Client: The target is an HPt domain-containing protein from Blautia: MEHIMLTKLRDAGCDMNGTLERFMNNEMLCMKFLKKFPQDETFMEMKNAFAQGDAEEFFKAAHTMKGVSGNLGLSSLYNEMQPAVEKSRRGELPSKEDMDIIEKQYHEIIKIIRENEE

The starting minibinder is: SKLKKRMFEFLLILVQLYAAFPNIEPDESVKDIALDNYGFEEDEVSDEEYDILEEIFDISLDKARKEDLDDDEAEEFVRKEFDKKI

The predicted pose of the binder on its target:
């Protein structure tokens, strides 16, 4: 029987089937790394770079965030990260509107993880 | 062997996962994770073997992070070290 955190992430549009396949045979290990996601400082680094207008530092943090979200199957966030990474690779920041969407997706995922980690 | 295959698969996924979190340093031993989170039985793997797995893990994670290895490149490196030392 699947842990409720994974069910809720799937309902929120995340690819938990693909993620479990990557973690094959080990829901406990998958849960362990999902619980580390809220502890990762990369999002705050990205948010700070955005606030300072620093496209180079934004790109570094966004590239890492895209990789983390992809490896954990956090598709709703990953999909928003892709265009932001490409824009910042070219030296441009995402719009405030796009950043607001990224933040919304991030906080929805964090809420699900924190509310269901026990 | 089935055990060696399972040891390799476990070690590889740990390297790949921690490489994906460059801002999070491992704070647990490979042995503790194997027993607590991956379902290895007590005494299935000797302490000497865990010491070797820990060494491979440390070297492989450092290389994967410093060289920005993708999953296939990390697997190739871990396989080479595992086959040499285990």
């Amino acid at each position: 029987m699947e842990h409720i955190m994974l069910t809720k992430l799937r309902d929120a549009g995340c690819d938990m089937n693909g993620t479990l396949e990557r973690f094959m045979n080990n829901e406990m290990l998958c849960m362990k790394f999902l619980k580390k996601f809220p502890q990762d400082e990369t999002f705050m680094e990205m948010k700070n770079a955005f606030a300072q207008g620093d496209a180079e530092e934004f790109f570094k943090a966004a590239h890492t965030m895209k990789g983390v979200s992809g490896n954990l199957g956090l598709s709703s966030l990953y999909n928003e990260m892709q265009p932001a990474v490409e824009k910042s690779r070219r030296g441009e920041l995402p719009s405030k509107e796009d950043m607001d969407i990224i933040e919304k997706q991030y906080h929805e995922i964090i809420k699900i993880i924190r509310e269901n980690e026990e | 062997s089935k055990l060696k295959k399972r040891m390799f698969e476990f070690l590889l996924i740990l390297v790949q996962l921690y490489a994906a979190f460059p801002n999070i340093e491992p704070d647990e031993s490979v042995k503790d994770i194997a027993l607590d989170n991956y379902g290895f039985e007590e005494d299935e793997v000797s302490d000497e073997e865990y010491d070797i797995l820990e060494e491979i893990f440390d070297i492989s994670l450092d290389k994967a992070r410093k060289e920005d290895l993708d999953d296939d490149e990390a697997e190739e490196f871990v396989r080479k070290e595992f086959d040499k030392k285990i």

Consultant: All structures and binding effects here are computed predictions, not measurements.

Client: Binder Leu14, in helix 1, rests against target Phe33. Does Leu14Lys weaken binding?

Consultant: Yes, it is predicted to. Lysine finds no stable partner, the binder shifts, and its Ile13 trades target Phe23 for Met24. A charge probably suits this aromatic patch poorly.

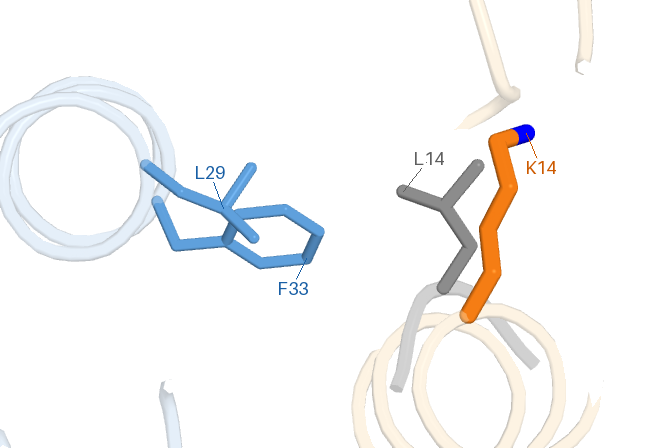
Leu14Lys, with the old side chain gray, the new one orange, and target Leu29 and Phe33 blue. Dashes in these pictures mark polar contacts in a single prediction; only those that persist from model to model count as bonds in the text.

Client: Binder loop residue Asp27 only grazes target Lys36. How would a variant with Asp27His compare?

Consultant: Its predicted affinity is lower than that of the reference, the best design so far. Histidine makes no lasting contact, and likely gives up an attraction to the positive lysine.

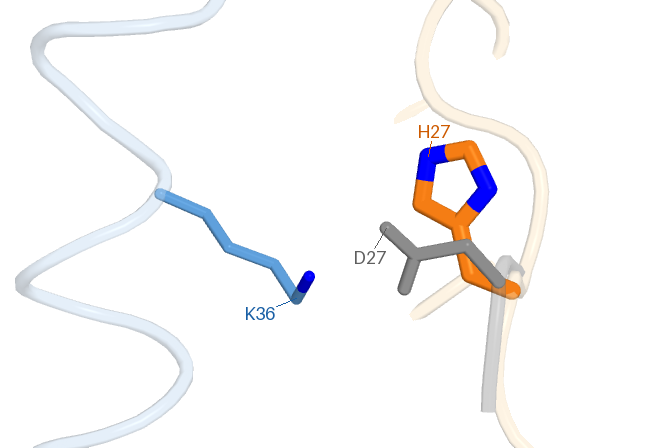
Asp27His beside target Lys36.

Client: Binder Tyr18, in helix 1, lies against target Phe33 and Lys36. What's the verdict on Tyr18Gln?

Consultant: Unfavourable, with much weaker predicted binding. The variant cannot be placed reliably on the target, so the importance of the lost ring is only an inference.

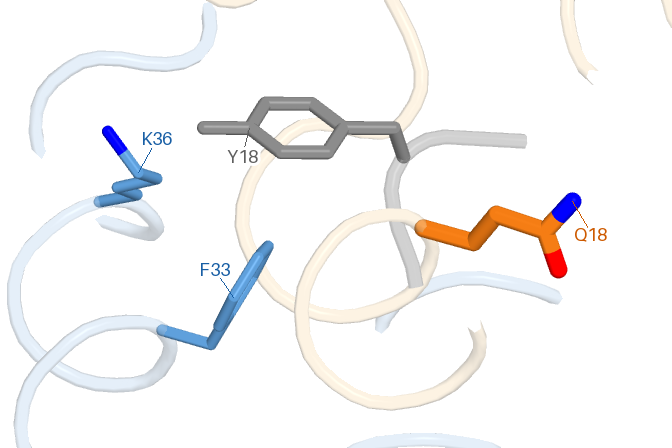
Tyr18Gln overlaid on the reference pose, with target Phe33 and Lys36.

Client: Binder loop residue Asn23 hydrogen-bonds to target Thr42 and Glu45. Claim: Asn23Arg makes a better binder. Agree or disagree?

Consultant: Disagree; it's predicted to be about equal, so asparagine stays. Arginine forms a salt bridge with target Glu45, perhaps offsetting the lost hydrogen bonds.

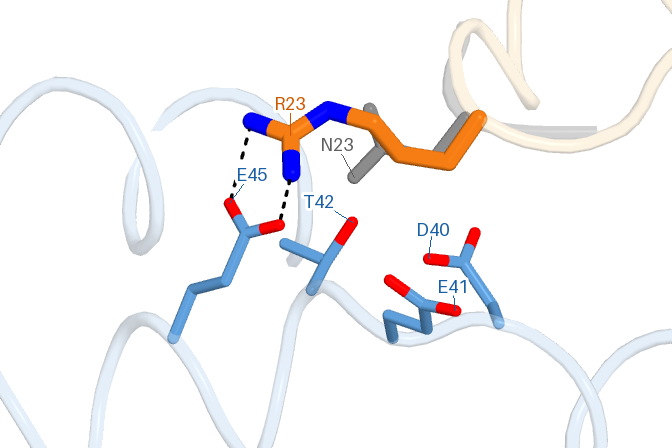
Asn23Arg near target Thr42 and Glu45.

Client: Binder Leu17, in helix 1, touches target Phe23 and Phe33. Does Leu17His give better affinity?

Consultant: Yes, predicted affinity improves, and this becomes the reference. Histidine keeps target Phe33 and hydrogen-bonds to Asn71, while binder Glu9 and Ile13 gain contact with target Met24. Reaching a polar partner beside the aromatic patch may help.

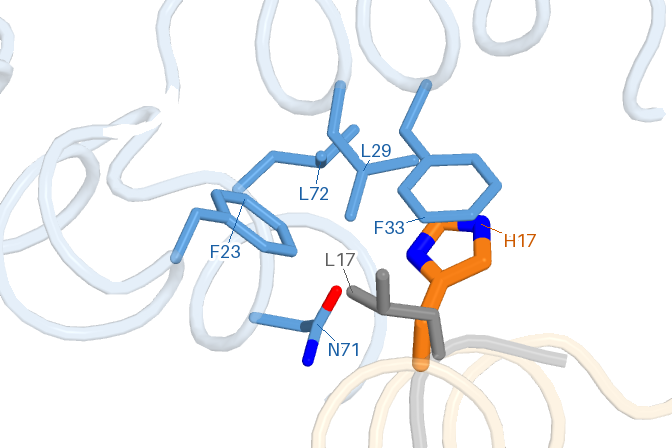
Leu17His among target Phe23, Phe33 and Asn71.

Client: Binder Tyr18 now leans on target Phe33. Does Tyr18Asp weaken binding?

Consultant: Yes, greatly, in the prediction. Aspartate holds no steady contact, and a salt bridge the reference makes between binder Asp27 and target Lys36 disappears. As with glutamine, a smaller polar residue seems unable to replace the ring.

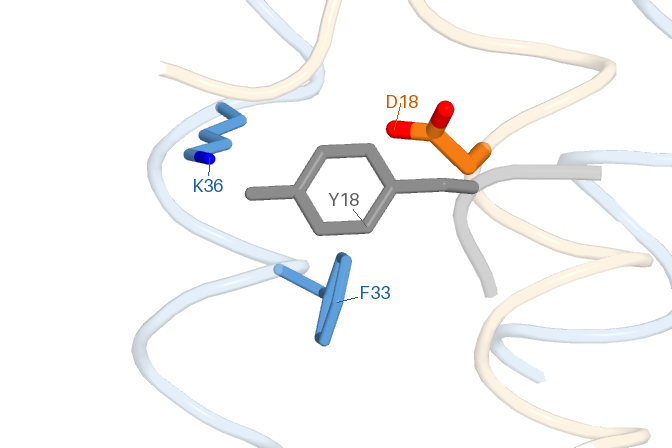
Tyr18Asp with target Phe33 and Lys36.

Client: Binder Tyr38, in helix 2, covers target Asn26 and Leu29. Imagine the reference with only Tyr38Ala changed. How would affinity compare?

Consultant: It is expected to be lower. Alanine retains target Leu29 but not Asn26, and binder Asn37 loses a hydrogen bond to target Lys32. A methyl group probably covers too little surface.

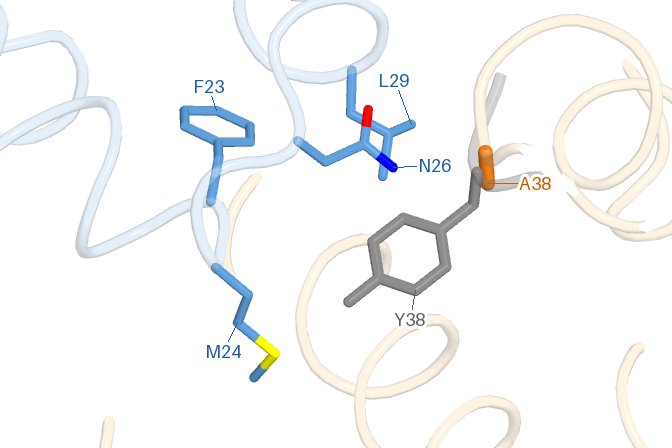
Tyr38Ala near target Asn26 and Leu29.

Client: Next door, binder Asn37 touches target Leu29 and hydrogen-bonds to Lys32. What's the verdict on Asn37His?

Consultant: Neutral. Predicted binding is about unchanged, and asparagine stays. Histidine touches both residues without that hydrogen bond; a new backbone hydrogen bond from binder Tyr38 to target Asn26 may compensate.

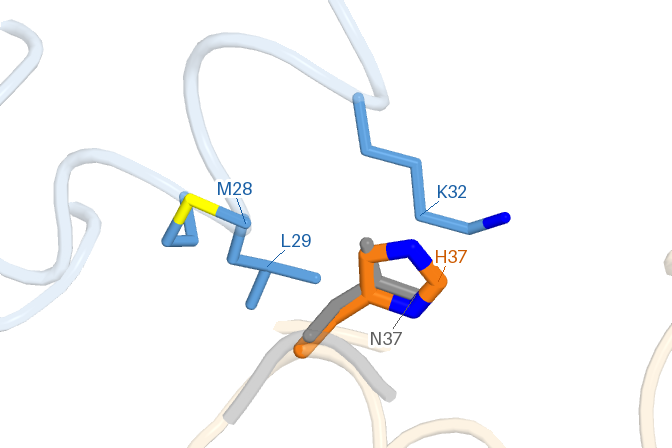
Asn37His beside target Leu29 and Lys32.

Client: Binder Ile13, in helix 1, nestles among target Phe23, Met24 and Leu29. Would you agree that Ile13Tyr binds better?

Consultant: I disagree; it's predicted to bind far worse. No dependable binding arrangement emerges, so contacts cannot explain it. Tyrosine may be too bulky for this hydrophobic spot.

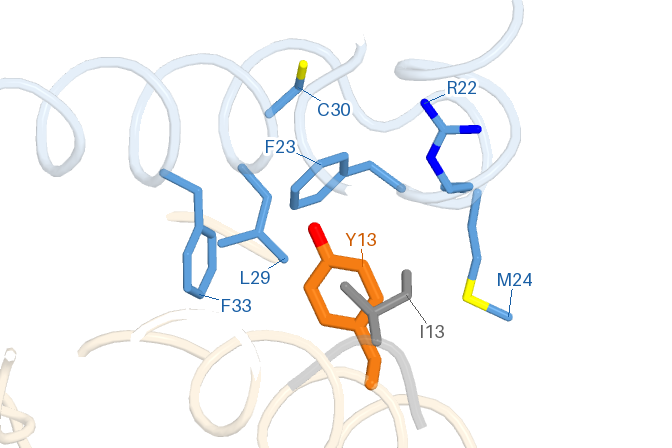
Ile13Tyr among target Phe23, Met24 and Leu29.

Client: Binder loop residue Phe21 contacts target Phe37, Asp40, Val68 and Leu72. Does Phe21Tyr improve affinity?

Consultant: No, computed affinity is far poorer. Tyrosine keeps only target Val68, and binder His17 loses its hydrogen bond to target Asn71. The largely nonpolar pocket probably accommodates the added hydroxyl badly.

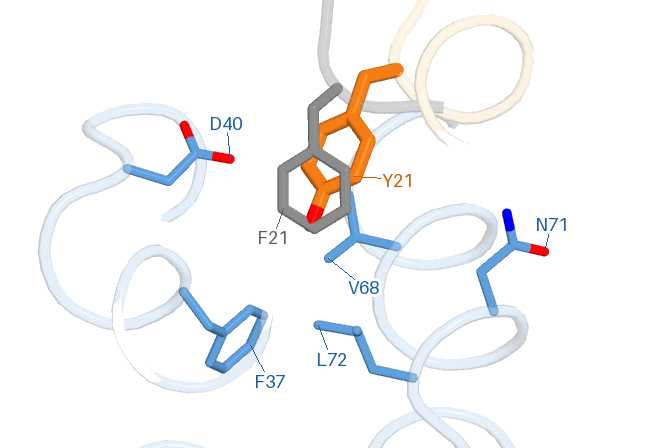
Phe21Tyr with target Phe37, Asp40, Val68 and Leu72.

Client: Binder loop residue Ile24 sits against target Asp40. Does Ile24Arg weaken binding?

Consultant: No, modelled binding looks unaffected, and isoleucine stays. Arginine lies along target Lys36 and hydrogen-bonds to its backbone, but binder Asn23 loses its bond to target Thr42. These changes may cancel.

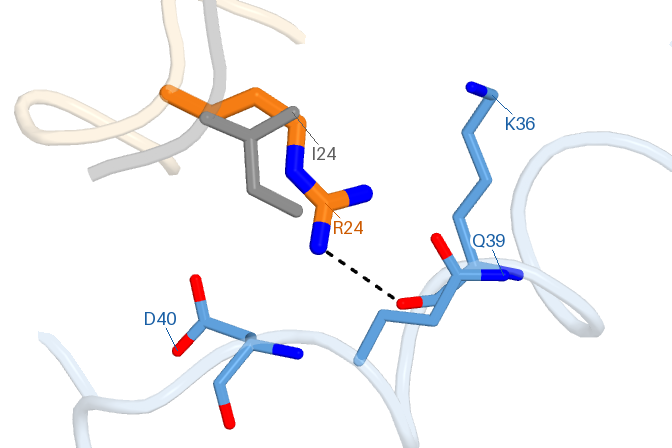
Ile24Arg near target Lys36, Gln39 and Asp40.

Client: Return to binder Phe21, amid target Phe37, Asp40, Val68 and Leu72. How would a variant differing only by Phe21Met compare?

Consultant: Its predicted affinity is much higher, making it the reference, with His17 retained. Methionine touches target Lys36, Val68 and Leu72. Binder His17 also reaches target Arg22, and binder Tyr18 hydrogen-bonds to target Lys36. A flexible nonpolar chain may fit more easily than a rigid ring, letting its neighbours settle.

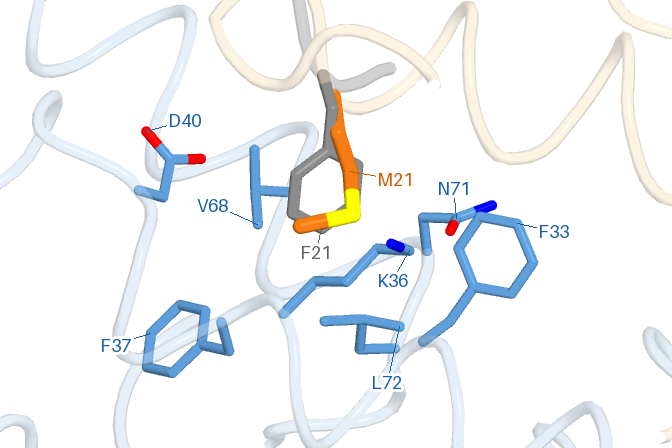
Phe21Met among target Lys36, Phe37, Val68 and Leu72.

Client: Binder Asn23 currently hydrogen-bonds to target Thr42. What's the verdict on Asn23Ile?

Consultant: Strongly unfavourable for predicted binding. Isoleucine touches target Thr42 without the bond, and binder Met21 loses target Leu72. Since arginine is tolerated in the starting design, this position seems to need a polar side chain.

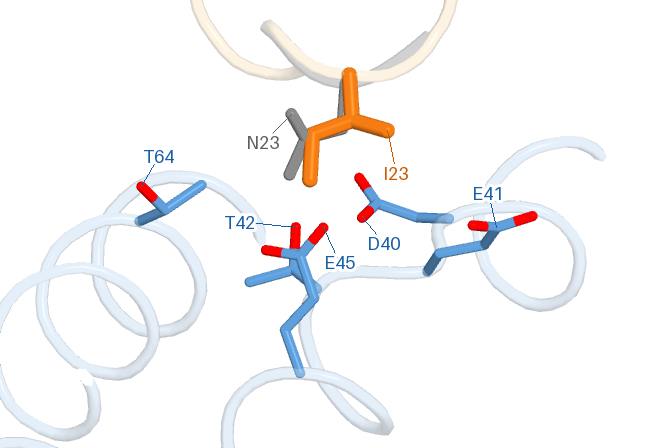
Asn23Ile beside target Thr42 and Glu45.

Client: Binder Leu14 still meets target Phe33. Claim: Leu14Glu beats the reference. Agree or disagree?

Consultant: Disagree; it's modelled to bind worse. Glutamate keeps target Phe33 and adds a salt bridge to Lys32, but binder Ile13 loses target Phe23 and Leu29, and binder Met21 loses target Leu72. Either charge here appears to disturb nearby hydrophobic packing.

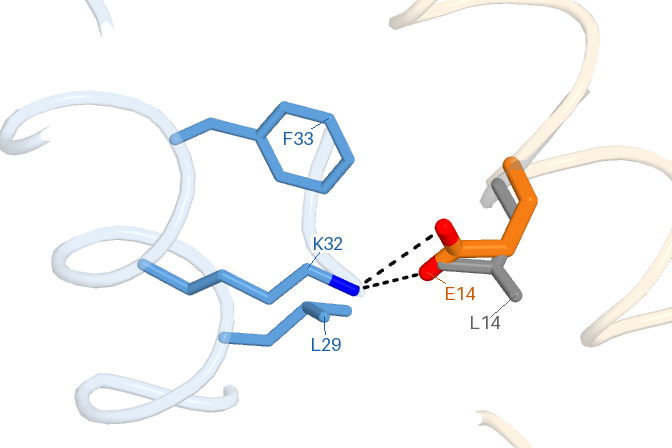
Leu14Glu with target Leu29, Lys32 and Phe33.

Client: Binder His17 now contacts target Arg22, Phe23 and Phe33. Does His17Met give better affinity?

Consultant: Yes, better predicted affinity, so this becomes the reference. Methionine spans target Phe23, Phe33, Asn71 and Leu72, although binder Met21 loses target Leu72 and binder Tyr18 loses its hydrogen bond. Histidine and methionine both reach beyond the two phenylalanines, so reach may matter more than hydrogen bonding.

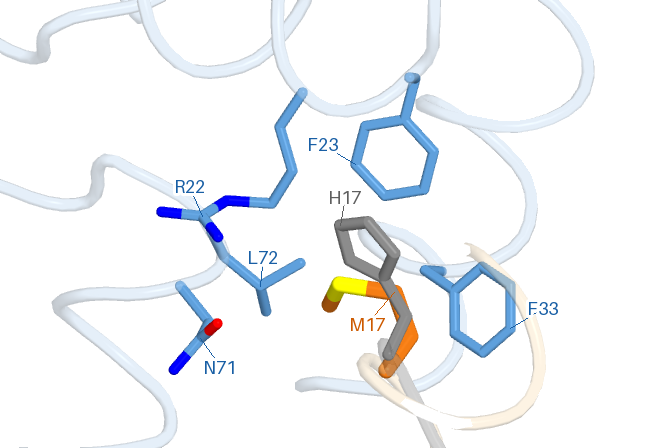
His17Met among target Phe23, Phe33, Asn71 and Leu72.

Client: Binder Glu9, in helix 1, rests on target Met24. Does Glu9Gly weaken binding?

Consultant: Yes, according to the prediction. Glycine hardly reaches target Met24, and may also make the helix less stable.

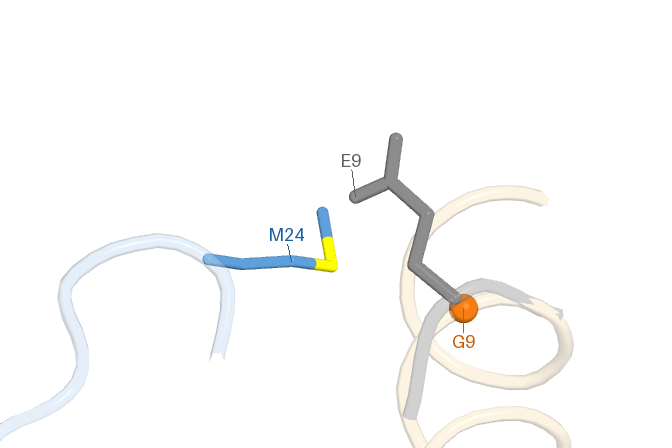
Glu9Gly beside target Met24.

Client: Binder Ile24 now touches target Gln39 and Asp40. Imagine substituting only Ile24Pro. How would affinity compare?

Consultant: It is computed to be far lower. Proline keeps only target Gln39, and binder Phe10 loses contact with target Leu29. Given the earlier tolerance of arginine, proline's constraint on the loop backbone is a plausible cause.

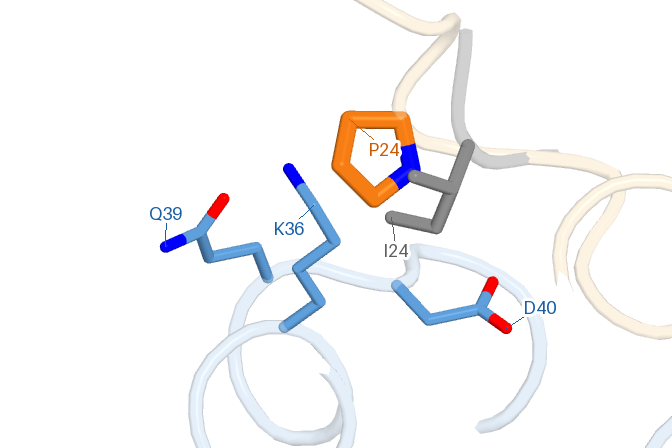
Ile24Pro near target Gln39 and Asp40.

Client: Binder Met21 lies against target Lys36 and Val68. What's the verdict on Met21Lys?

Consultant: Unfavourable, with far weaker predicted binding. Its placement is too uncertain to read contacts from, but burying a positive charge near target Lys36 is probably costly.

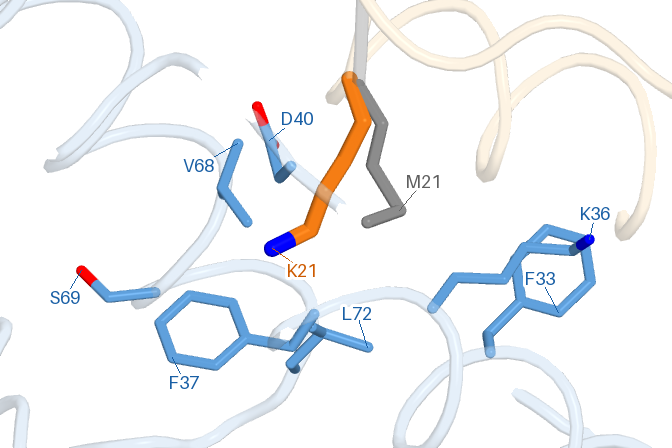
Met21Lys overlaid on the reference pose, with target Lys36, Val68 and Leu72.

Client: Which design is best overall?

Consultant: The one carrying Leu17Met and Phe21Met, predicted to bind far better than the start, with a confidently modelled interface: SKLKKRMFEFLLILVQMYAAMPNIEPDESVKDIALDNYGFEEDEVSDEEYDILEEIFDISLDKARKEDLDDDEAEEFVRKEFDKKI

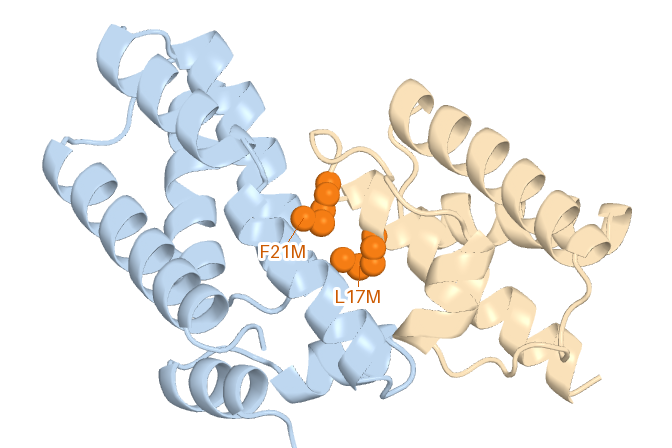
The final complex, with the target pale blue, the binder pale orange, and the Leu17Met and Phe21Met side chains as orange spheres.

Client: What does this target want from a binder?

Consultant: The predictions favor hydrophobic coverage of target Phe23, Leu29, Phe33, Val68 and Leu72. On the binder, that means aliphatic Ile13 and Leu14, aromatic Tyr18, and flexible methionines at 17 and 21. Around this core, they favor a polar residue at binder position 23 facing target Thr42 and Glu45, acidic Asp27 near target Lys36, and side chains at binder positions 9 and 38 large enough to reach target Met24 and Asn26, respectively. The binder tolerates arginine at 23 or 24 and histidine at 37, without predicted gain.

The predictions argue against charges at binder positions 14 and 21, tyrosine at 13 and 21, smaller polar residues at 18, isoleucine at 23 and proline at 24. They also suggest that a new salt bridge is a poor trade when it loosens the hydrophobic core.